Biochemist: An arginine on the target, a DUF6477 family protein from Planktomarina, meets this antibody's CDR-H1, CDR-H2 and heavy framework all at once. Here are the starting sequences, numbered sequentially along each chain rather than by an antibody scheme.

Target: MRHIELRLNTLKRPKLMLEAARNGLASYDPSRHLPGLLGGSLHRSKTGQLDCLLDIEETYNRLRKEKRAEYSPARHIRYLIAILAEYSSLKKT

Starting Fv: VH: QVQLVQSGAEVKKPGASVKVSCKASGYLFLISNISWVRQAPGQGLEWMGWIDPLYGKTSYNQKLQGRVTMTTDTSTSTAYMELRSLRSDDTAVYYCARETHDLGDAYDYWGQGTLVTVSS VL: DIVMTQSPDSLAVSLGERATINCKSSQSLYSSSRGRNYLTWYQQKPGQPPKLLIYWASTRASGVPDRFSGSGSGTDFTLTISSLQAEDVAVYYCQSTRSSAYTFGQGTKLEIK

Predicted complex (target, then binder):
């Protein structure tokens, strides 16, 4: 938990991207969406899944900053949605 | 650097409303609740409520009799507290504070405070 | 609706001596899922916002001198200053965050004797 919160609090992304992720929370369903985002990491603990999501999101952010042709804004936002939702879920007992 | 910067002092008449702002910087605004706490002159701390900026969920002190509304603007990382139907005993310094989950929802950063004076 | 009661309301302690402040809650602050107590201590000096001292009942916040310590569990908690310094003159508050409605103690004023 402490490690995850530190990673999140140092996460710097455009405000419009964070707003799009926040708006996407209403449609987010982990049973439907996490398998496609995590792949083989789906069997990990909640904190392990969050670390994996953060690693992948960081790669998307690098692709965005480098203006790479393979960058997908839609997939980047899906990772941000999952990160915010899964962290909020982890805070609850 | 985490900072919470509040709007300036206000002078109000009984029956009016006040809306205090709290602009956050230096952390991810969406993942931490913001609490509002007030302190009347010479008195202790009184919790007013908190807001979860991710989902917009709130919890309010029942003693405020439904007179308080807390909101956020996530695009500006700003929290707001509005207190309606002001009375003279609402004269206080109003603080915002960031809750941190890893610290048991303790307030690790506080705003500088906003003096609200209610007088006829 | 957890009620937090501090004692004493005020105390005067000589420089270098031990100061002890007690905090009692009307309900247990212990969380079995966290293995911790939702009890926090704050220090407030005149004209300043409160400052975080202790969280989870006994963990010192960053930058807080080790003369400050917290102890207790359940409903009974203690803040101890092992060797009082002049800069420790302040009002000290305990707080429960165990439920969705947070509650402060009434505060304890600490003075130099």
């Amino acid at each position: 938990m402490r490690h995850i919160e530190l990673r999140l609090n140092t996460l710097k992304r455009p405000k419009l991207m964070l707003e799009a992720a926040r708006n996407g929370l209403a449609s987010y369903d982990p049973s439907r969406h996490l398998p496609g985002l995590l792949g083989g990491s789906l069997h990990r603990s909640k904190t392990g899944q969050l670390d994996c999501l953060l690693d992948i999101e960081e790669t998307y952010n690098r692709l965005r900053k480098e203006k790479r042709a393979e960058y997908s804004p839609a997939r980047h936002i899906r990772y941000l949605i999952a990160i915010l939702a899964e962290y909020s879920s982890l805070k609850k007992t | 650097q985490v900072q919470l910067v509040q709007s300036g002092a206000e002078v109000k008449k009984p029956g009016a409303s006040v809306k205090v702002s709290c602009k956050a910087s230096g952390y991810l605004f969406l993942i931490s609740n913001i609490s509002w706490v007030r302190q009347a002159p010479g008195q202790g701390l009184e919790w007013m409520g908190w807001i979860d900026p991710l989902y917009g969920k709130t919890s309010y002190n029942q003693k405020l009799q439904g007179r308080v509304t807390m909101t956020t603007d996530t695009s500006t990382s700003t929290a707001y507290m509005e207190l309606r139907s002001l009375r003279s005993d609402d004269t206080a310094v109003y603080y915002c504070a960031r809750e941190t989950h890893d610290l048991g929802d303790a307030y690790d950063y506080w705003g500088q405070g906003t003096l609200v004076t209610v007088s006829s | 609706d957890i009620v937090m009661t501090q004692s004493p309301d005020s105390l005067a302690v000589s420089l270098g001596e031990r100061a002890t402040i007690n905090c009692k809650s009307s309900q247990s602050l212990y969380s079995s899922s966290r293995g911790r107590n939702y009890l926090t201590w704050y220090q407030q000096k005149p004209g300043q916002p409160p400052k975080l001292l202790i969280y989870w009942a006994s963990t010192r916040a960053s930058g807080v001198p080790d003369r400050f310590s917290g102890s207790g569990s359940g409903t009974d908690f203690t803040l101890t200053i092992s060797s009082l310094q002049a800069e420790d003159v302040a009002v000290y508050y305990c707080q429960s965050t165990r439920s969705s409605a947070y509650t402060f103690g009434q505060g304890t004023k600490l003075e130099i004797k």

How does the antibody sit around that arginine?

Structural biologist: That is target Arg22. The heavy chain also covers target Leu8, Leu18, Leu25, Leu84 and Tyr87, while CDR-H3 reaches the target's N-terminus and CDR-L1 its C-terminal tail. Every structure and every effect on binding here is computed, not measured.

Biochemist: What happens on changing heavy histidine 101 to glutamate?

Structural biologist: The predicted effect is strongly negative. His101 in CDR-H3 rests against target Met1 and Lys91, whereas the variant cannot be placed reliably. Repulsion from nearby target Glu5 is one possible cause.

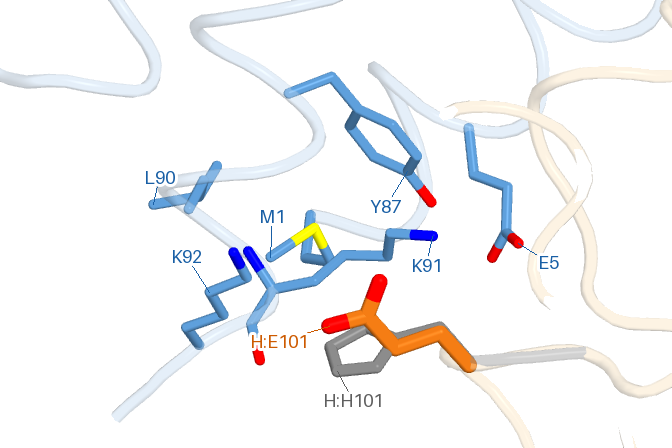
Heavy histidine 101 (gray) to glutamate (orange), overlaid on the earlier pose, with target residues including Met1, Glu5 and Lys91 in blue. Only one of the repeated predictions is pictured each time, with dashes for its possible hydrogen bonds; the text follows the consensus of the predictions, so the two can differ.

Biochemist: What about heavy leucine 28 to isoleucine with heavy proline 53 to valine?

Structural biologist: That design is a much poorer predicted binder. Leu28 in CDR-H1 nestles against target Leu8 and Leu18, and the Pro53 backbone in CDR-H2 hydrogen-bonds to target Arg22. No dependable arrangement emerges afterwards. Altered branching or the loss of proline's rigidity could be responsible.

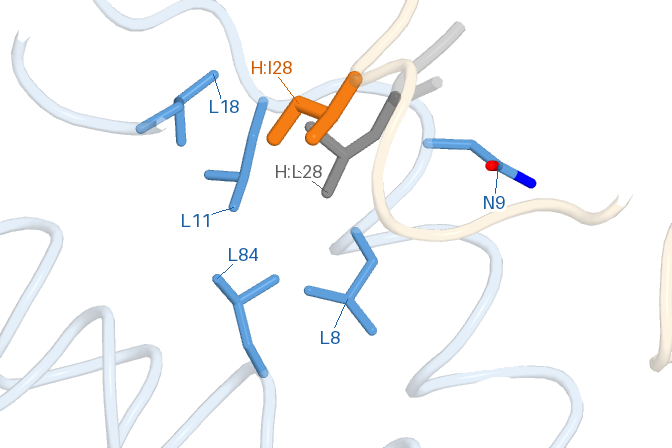
Heavy leucine 28 to isoleucine, beside target Leu8, Asn9 and Leu18.

Biochemist: And heavy isoleucine 31 to histidine?

Structural biologist: It is expected to reduce affinity sharply. Ile31 in CDR-H1 lies against target Leu8 and Tyr87, with a backbone hydrogen bond to Lys91. The histidine's contacts are uncertain, but a polar ring probably suits this greasy patch badly.

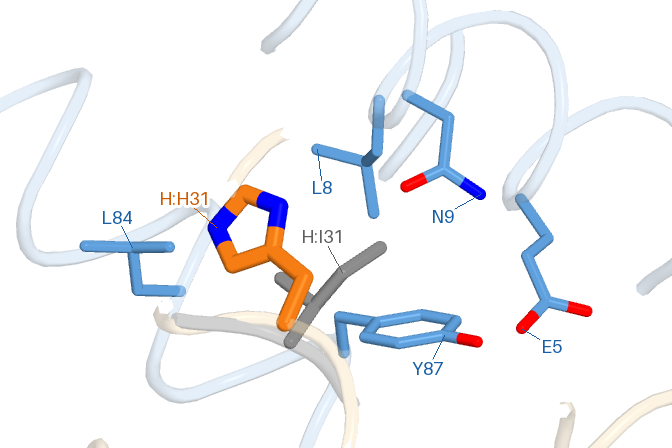
Heavy isoleucine 31 to histidine, overlaid on the earlier pose near target Leu8 and Tyr87.

Biochemist: Next door, how does heavy leucine 30 to histidine fare?

Structural biologist: Predicted binding is far poorer. Leu30 contacts target Arg22 and Leu84, and the new design has no trustworthy docking. Histidine may give up that nonpolar contact without finding a polar partner in return.

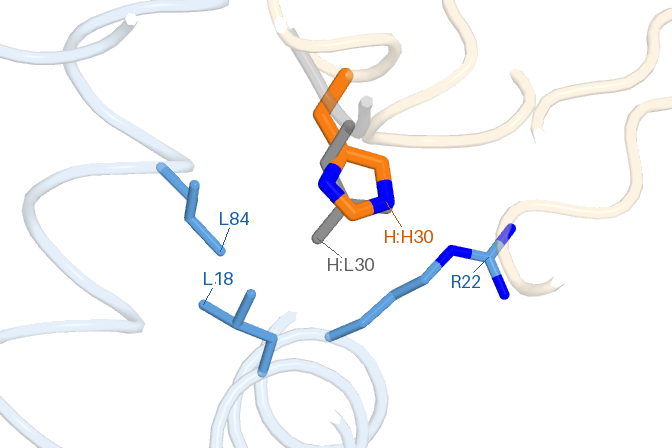
Heavy leucine 30 to histidine, with target Leu18, Arg22 and Leu84.

Biochemist: What does heavy tyrosine 27 to isoleucine do?

Structural biologist: It has a large negative predicted effect. Tyr27 in CDR-H1 leans on target Asn9, which isoleucine only grazes. Target Leu18 gains contact with heavy Leu30 but loses heavy Leu28, and light Arg34 loses its hydrogen bond to the target Lys91 backbone. This suggests the ring helps seat the wider interface.

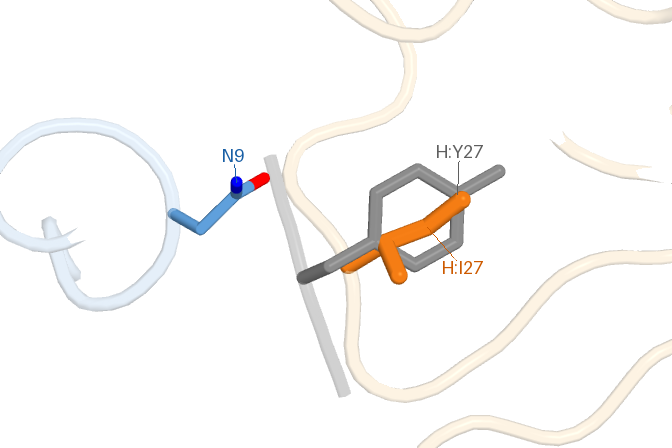
Heavy tyrosine 27 to isoleucine, next to target Asn9.

Biochemist: How about heavy histidine 101 to asparagine?

Structural biologist: It is a poorer predicted binder, though the drop is smaller than with glutamate. Asn101 keeps contact with target Lys91 but loses Met1. Heavy Tyr27's packing against target Asn9 and light Arg34's bond to target Lys91 also go. A neutral amide may fill the space less well than the ring.

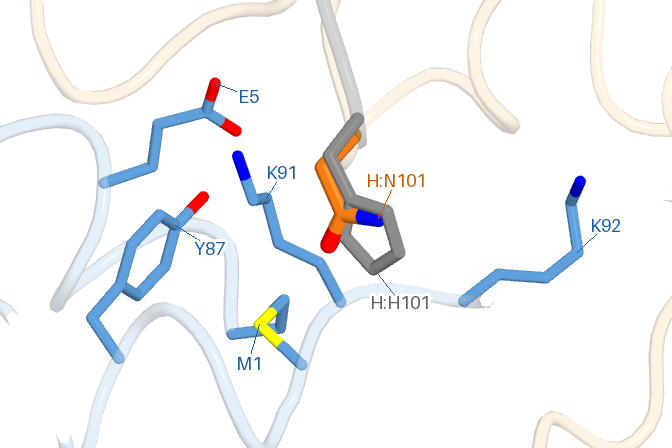
Heavy histidine 101 to asparagine, near target Met1, Glu5 and Lys91.

Biochemist: And heavy arginine 98 to histidine together with light arginine 34 to leucine?

Structural biologist: Expected affinity falls steeply. Heavy Arg98 only brushes target Asn9, while light Arg34 hydrogen-bonds to the target Lys91 backbone. A leucine side chain cannot make that bond, but the new complex is too uncertain to show which replacement matters.

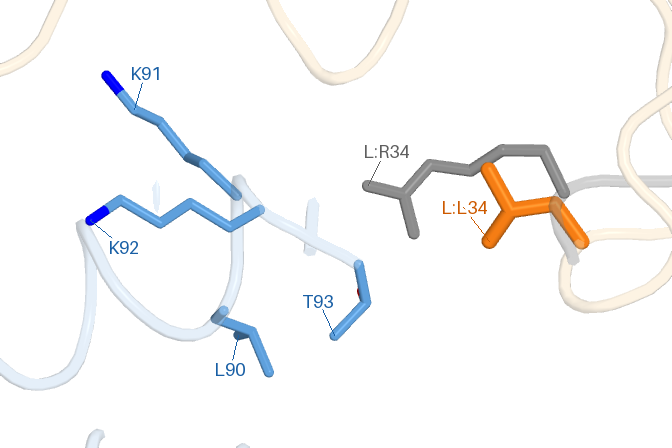
Light arginine 34 to leucine, by target Leu90, Lys91, Lys92 and Thr93.

Biochemist: What comes of heavy tyrosine 27 to leucine?

Structural biologist: A much poorer predicted binder. The ring that meets target Asn9 is gone, and no clear binding mode remains. Together with the isoleucine result, this implies that hydrophobicity alone cannot stand in for tyrosine here.

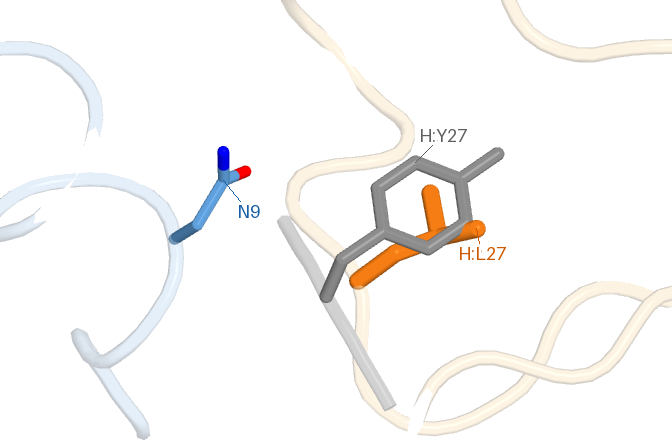
Heavy tyrosine 27 to leucine, overlaid on the earlier pose beside target Asn9.

Biochemist: In CDR-H2, what about heavy leucine 54 to valine with heavy glycine 56 to histidine?

Structural biologist: The predicted effect is strongly negative. Leu54 covers target Leu25 and Leu84 and bonds through its backbone to Arg22, which Gly56 scarcely reaches. The new contacts are unresolved. Valine may be too short, or histidine may crowd the loop.

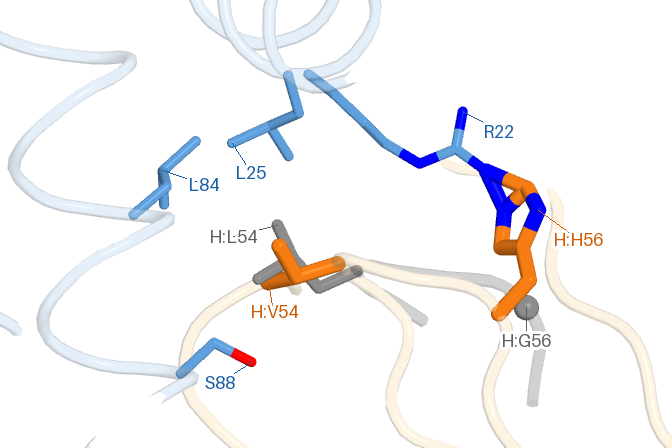
Heavy leucine 54 to valine and glycine 56 to histidine, with target Arg22, Leu25 and Leu84.

Biochemist: And heavy threonine 100 to histidine?

Structural biologist: It is expected to reduce affinity greatly. Thr100 in CDR-H3 makes only glancing contact with target Glu5, yet the variant has no reliable placement. The contacts do not explain so large a loss.

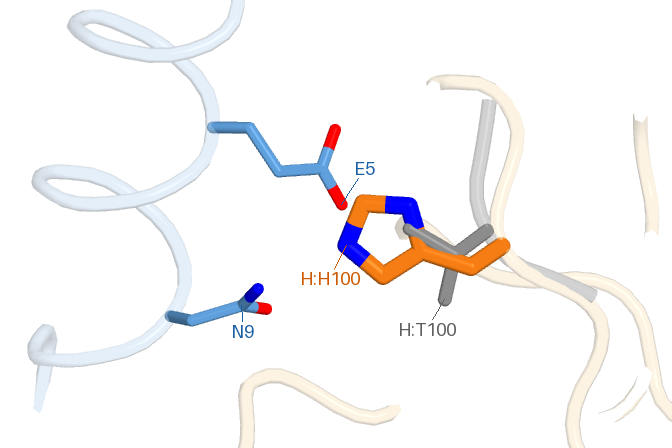
Heavy threonine 100 to histidine, near target Glu5 and Asn9.

Biochemist: How does heavy glycine 56 to aspartate do alongside heavy aspartate 102 to tryptophan?

Structural biologist: It gives a far poorer predicted binder. Asp102 in CDR-H3 touches target Met1, Arg2 and Glu5. Despite sharing Glu5's charge, it bonds to that residue through its own backbone, and also to the Arg2 backbone. The variant's geometry is unclear, so either tryptophan's bulk or the loss of a flexible glycine could be at fault. The starting Fv remains the working design.

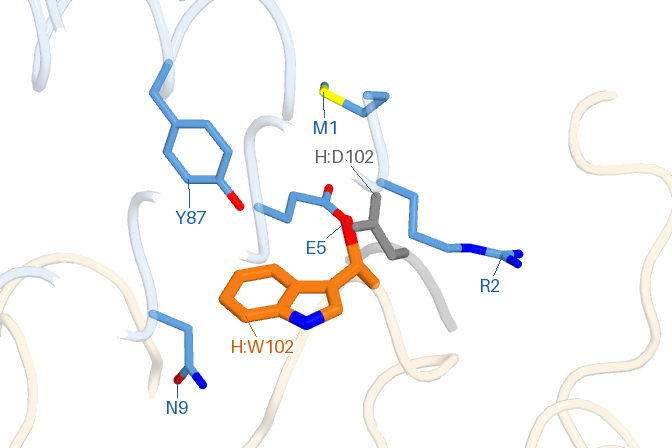
Heavy aspartate 102 to tryptophan, with target Met1, Arg2 and Glu5.

Biochemist: What about heavy leucine 30 to tyrosine with light serine 31 to lysine?

Structural biologist: This is a better predicted binder and becomes the working design. Heavy Tyr30 keeps target Arg22, trades Leu84 for Leu18 and Glu19, and hydrogen-bonds to Glu19. Its hydroxyl may reach a partner that the shorter histidine cannot. Light Lys31 bonds to the target Thr93 backbone, where serine has no lasting contact. Since they arrive together, neither replacement can take the credit alone.

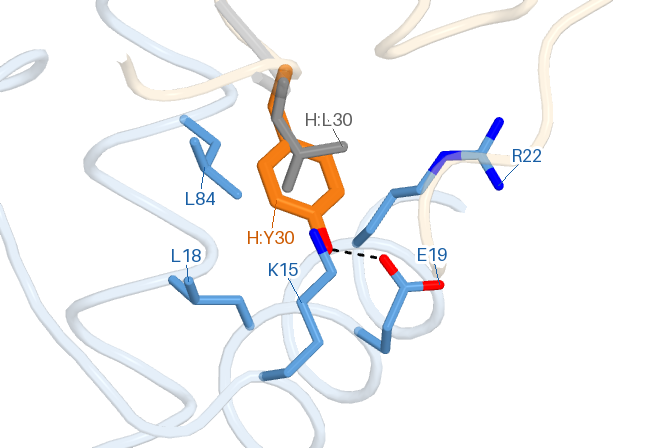
Heavy leucine 30 to tyrosine, among target Leu18, Glu19, Arg22 and Leu84.

Biochemist: On that background, what does light arginine 34 to glutamine do?

Structural biologist: The predicted effect is positive, and it is carried forward. In the working design, Arg34 hydrogen-bonds to the backbone of target Leu90, Lys91 and Thr93, while glutamine keeps only Thr93. Losing bonds does not explain a gain. Perhaps shedding a positive charge near target Lys91 and Lys92 helps.

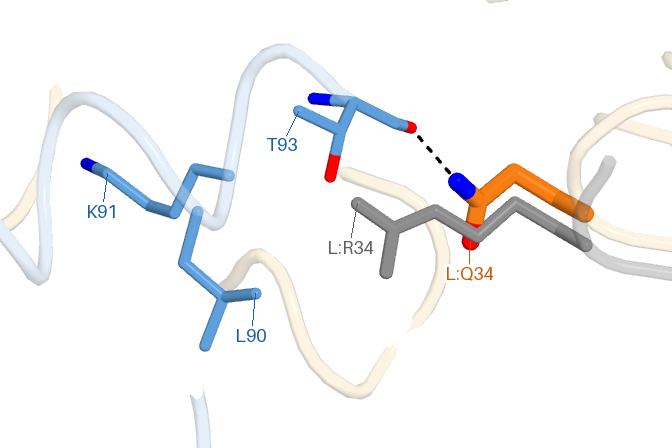
Light arginine 34 to glutamine, beside target Leu90, Lys91 and Thr93.

Biochemist: And heavy leucine 28 to valine?

Structural biologist: Predicted binding is much poorer than for the working design. Leu28 fits against target Leu8 and Leu18, its backbone bonded to Asn9, and valine yields no convincing complex. Like isoleucine, valine branches close to the backbone, so leucine's shape and reach probably matter.

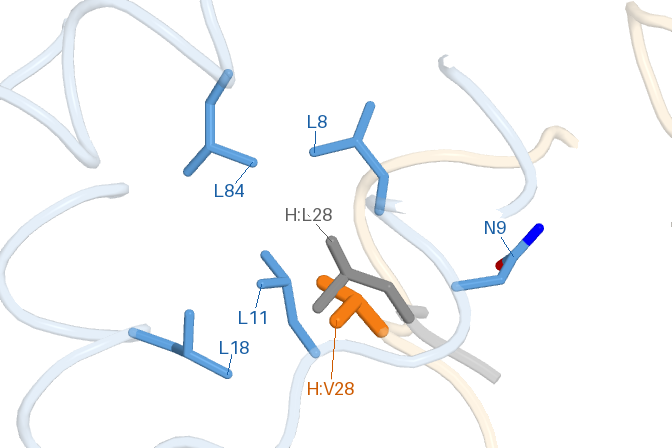
Heavy leucine 28 to valine, with target Leu8, Asn9 and Leu18.

Biochemist: How about heavy leucine 54 to tyrosine plus light serine 33 to threonine?

Structural biologist: The pair is expected to reduce affinity sharply. Heavy Leu54 sits against target Leu25 and Leu84, whereas light Ser33 just skims target Thr93. Tyrosine may be too bulky there, but the new contacts are undetermined and threonine could contribute.

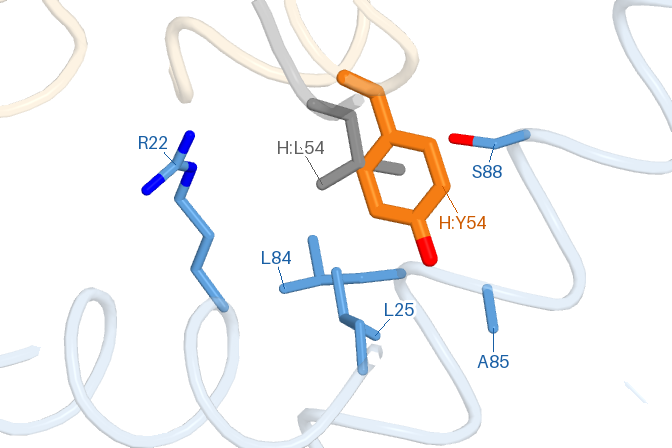
Heavy leucine 54 to tyrosine, near target Arg22, Leu25 and Leu84.

Biochemist: What happens with heavy aspartate 52 to glutamate?

Structural biologist: It is expected to enhance affinity, and it joins the working design. Asp52 in CDR-H2 has no stable target contact, while Glu52 forms a salt bridge with target Lys92. The extra methylene plausibly brings the same charge within reach. A hydrogen bond from light Tyr55 to target Arg2 is lost along the way.

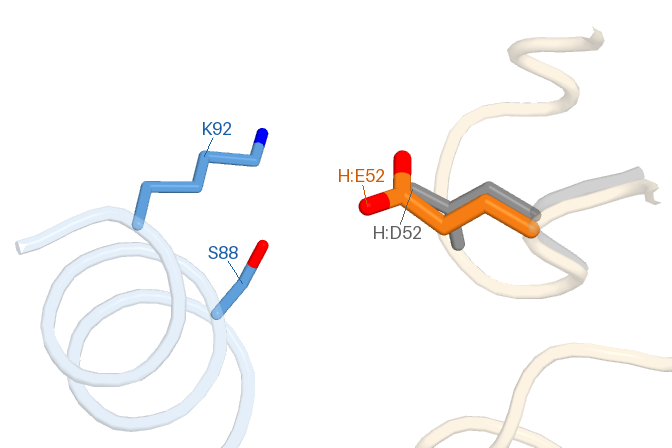
Heavy aspartate 52 to glutamate, with target Ser88 and Lys92.

Biochemist: Which design comes out best overall?

Structural biologist: That one, carrying heavy Tyr30 and Glu52 with light Lys31 and Gln34. It is a far better predicted binder than the start, and its interface is modelled with confidence.

Final Fv: VH: QVQLVQSGAEVKKPGASVKVSCKASGYLFYISNISWVRQAPGQGLEWMGWIEPLYGKTSYNQKLQGRVTMTTDTSTSTAYMELRSLRSDDTAVYYCARETHDLGDAYDYWGQGTLVTVSS VL: DIVMTQSPDSLAVSLGERATINCKSSQSLYKSSQGRNYLTWYQQKPGQPPKLLIYWASTRASGVPDRFSGSGSGTDFTLTISSLQAEDVAVYYCQSTRSSAYTFGQGTKLEIK

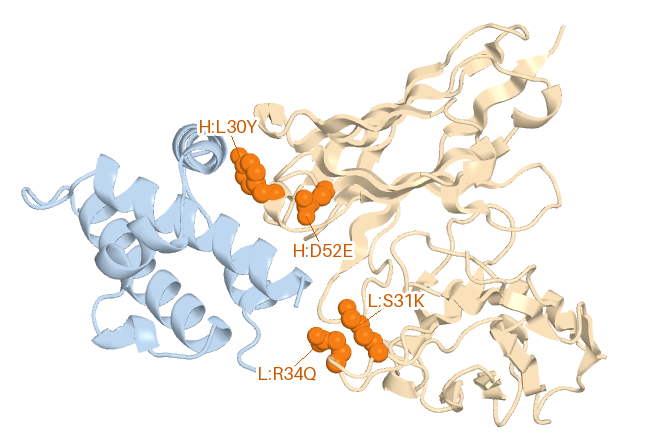
The final complex, with the target pale blue, the binder pale orange and the side chains that differ from the start as orange spheres.

Biochemist: So what does this target want from a binder?

Structural biologist: The predictions favor a closely fitted hydrophobic core on the heavy chain: Leu28 against target Leu8 and Leu18, Ile31 against target Leu8 and Tyr87, and Leu54 against target Leu25 and Leu84. They also favor keeping the rings of heavy Tyr27 by target Asn9 and heavy His101 by target Lys91.

Around that core, they favor polar side chains with enough reach: heavy Glu52 for target Lys92, and neutral light Gln34 for the target Thr93 backbone. Heavy Tyr30, against target Arg22 and bonded to Glu19, is supported only as a pair with light Lys31, whose own bond is absent from the final model.

They argue against histidine at heavy 30, 31 or 100, aliphatic residues at heavy 27, valine at heavy 28, and glutamate or asparagine at heavy 101. Resizing heavy Leu54 or replacing heavy Gly56 also looks best avoided, though that evidence comes only from paired replacements.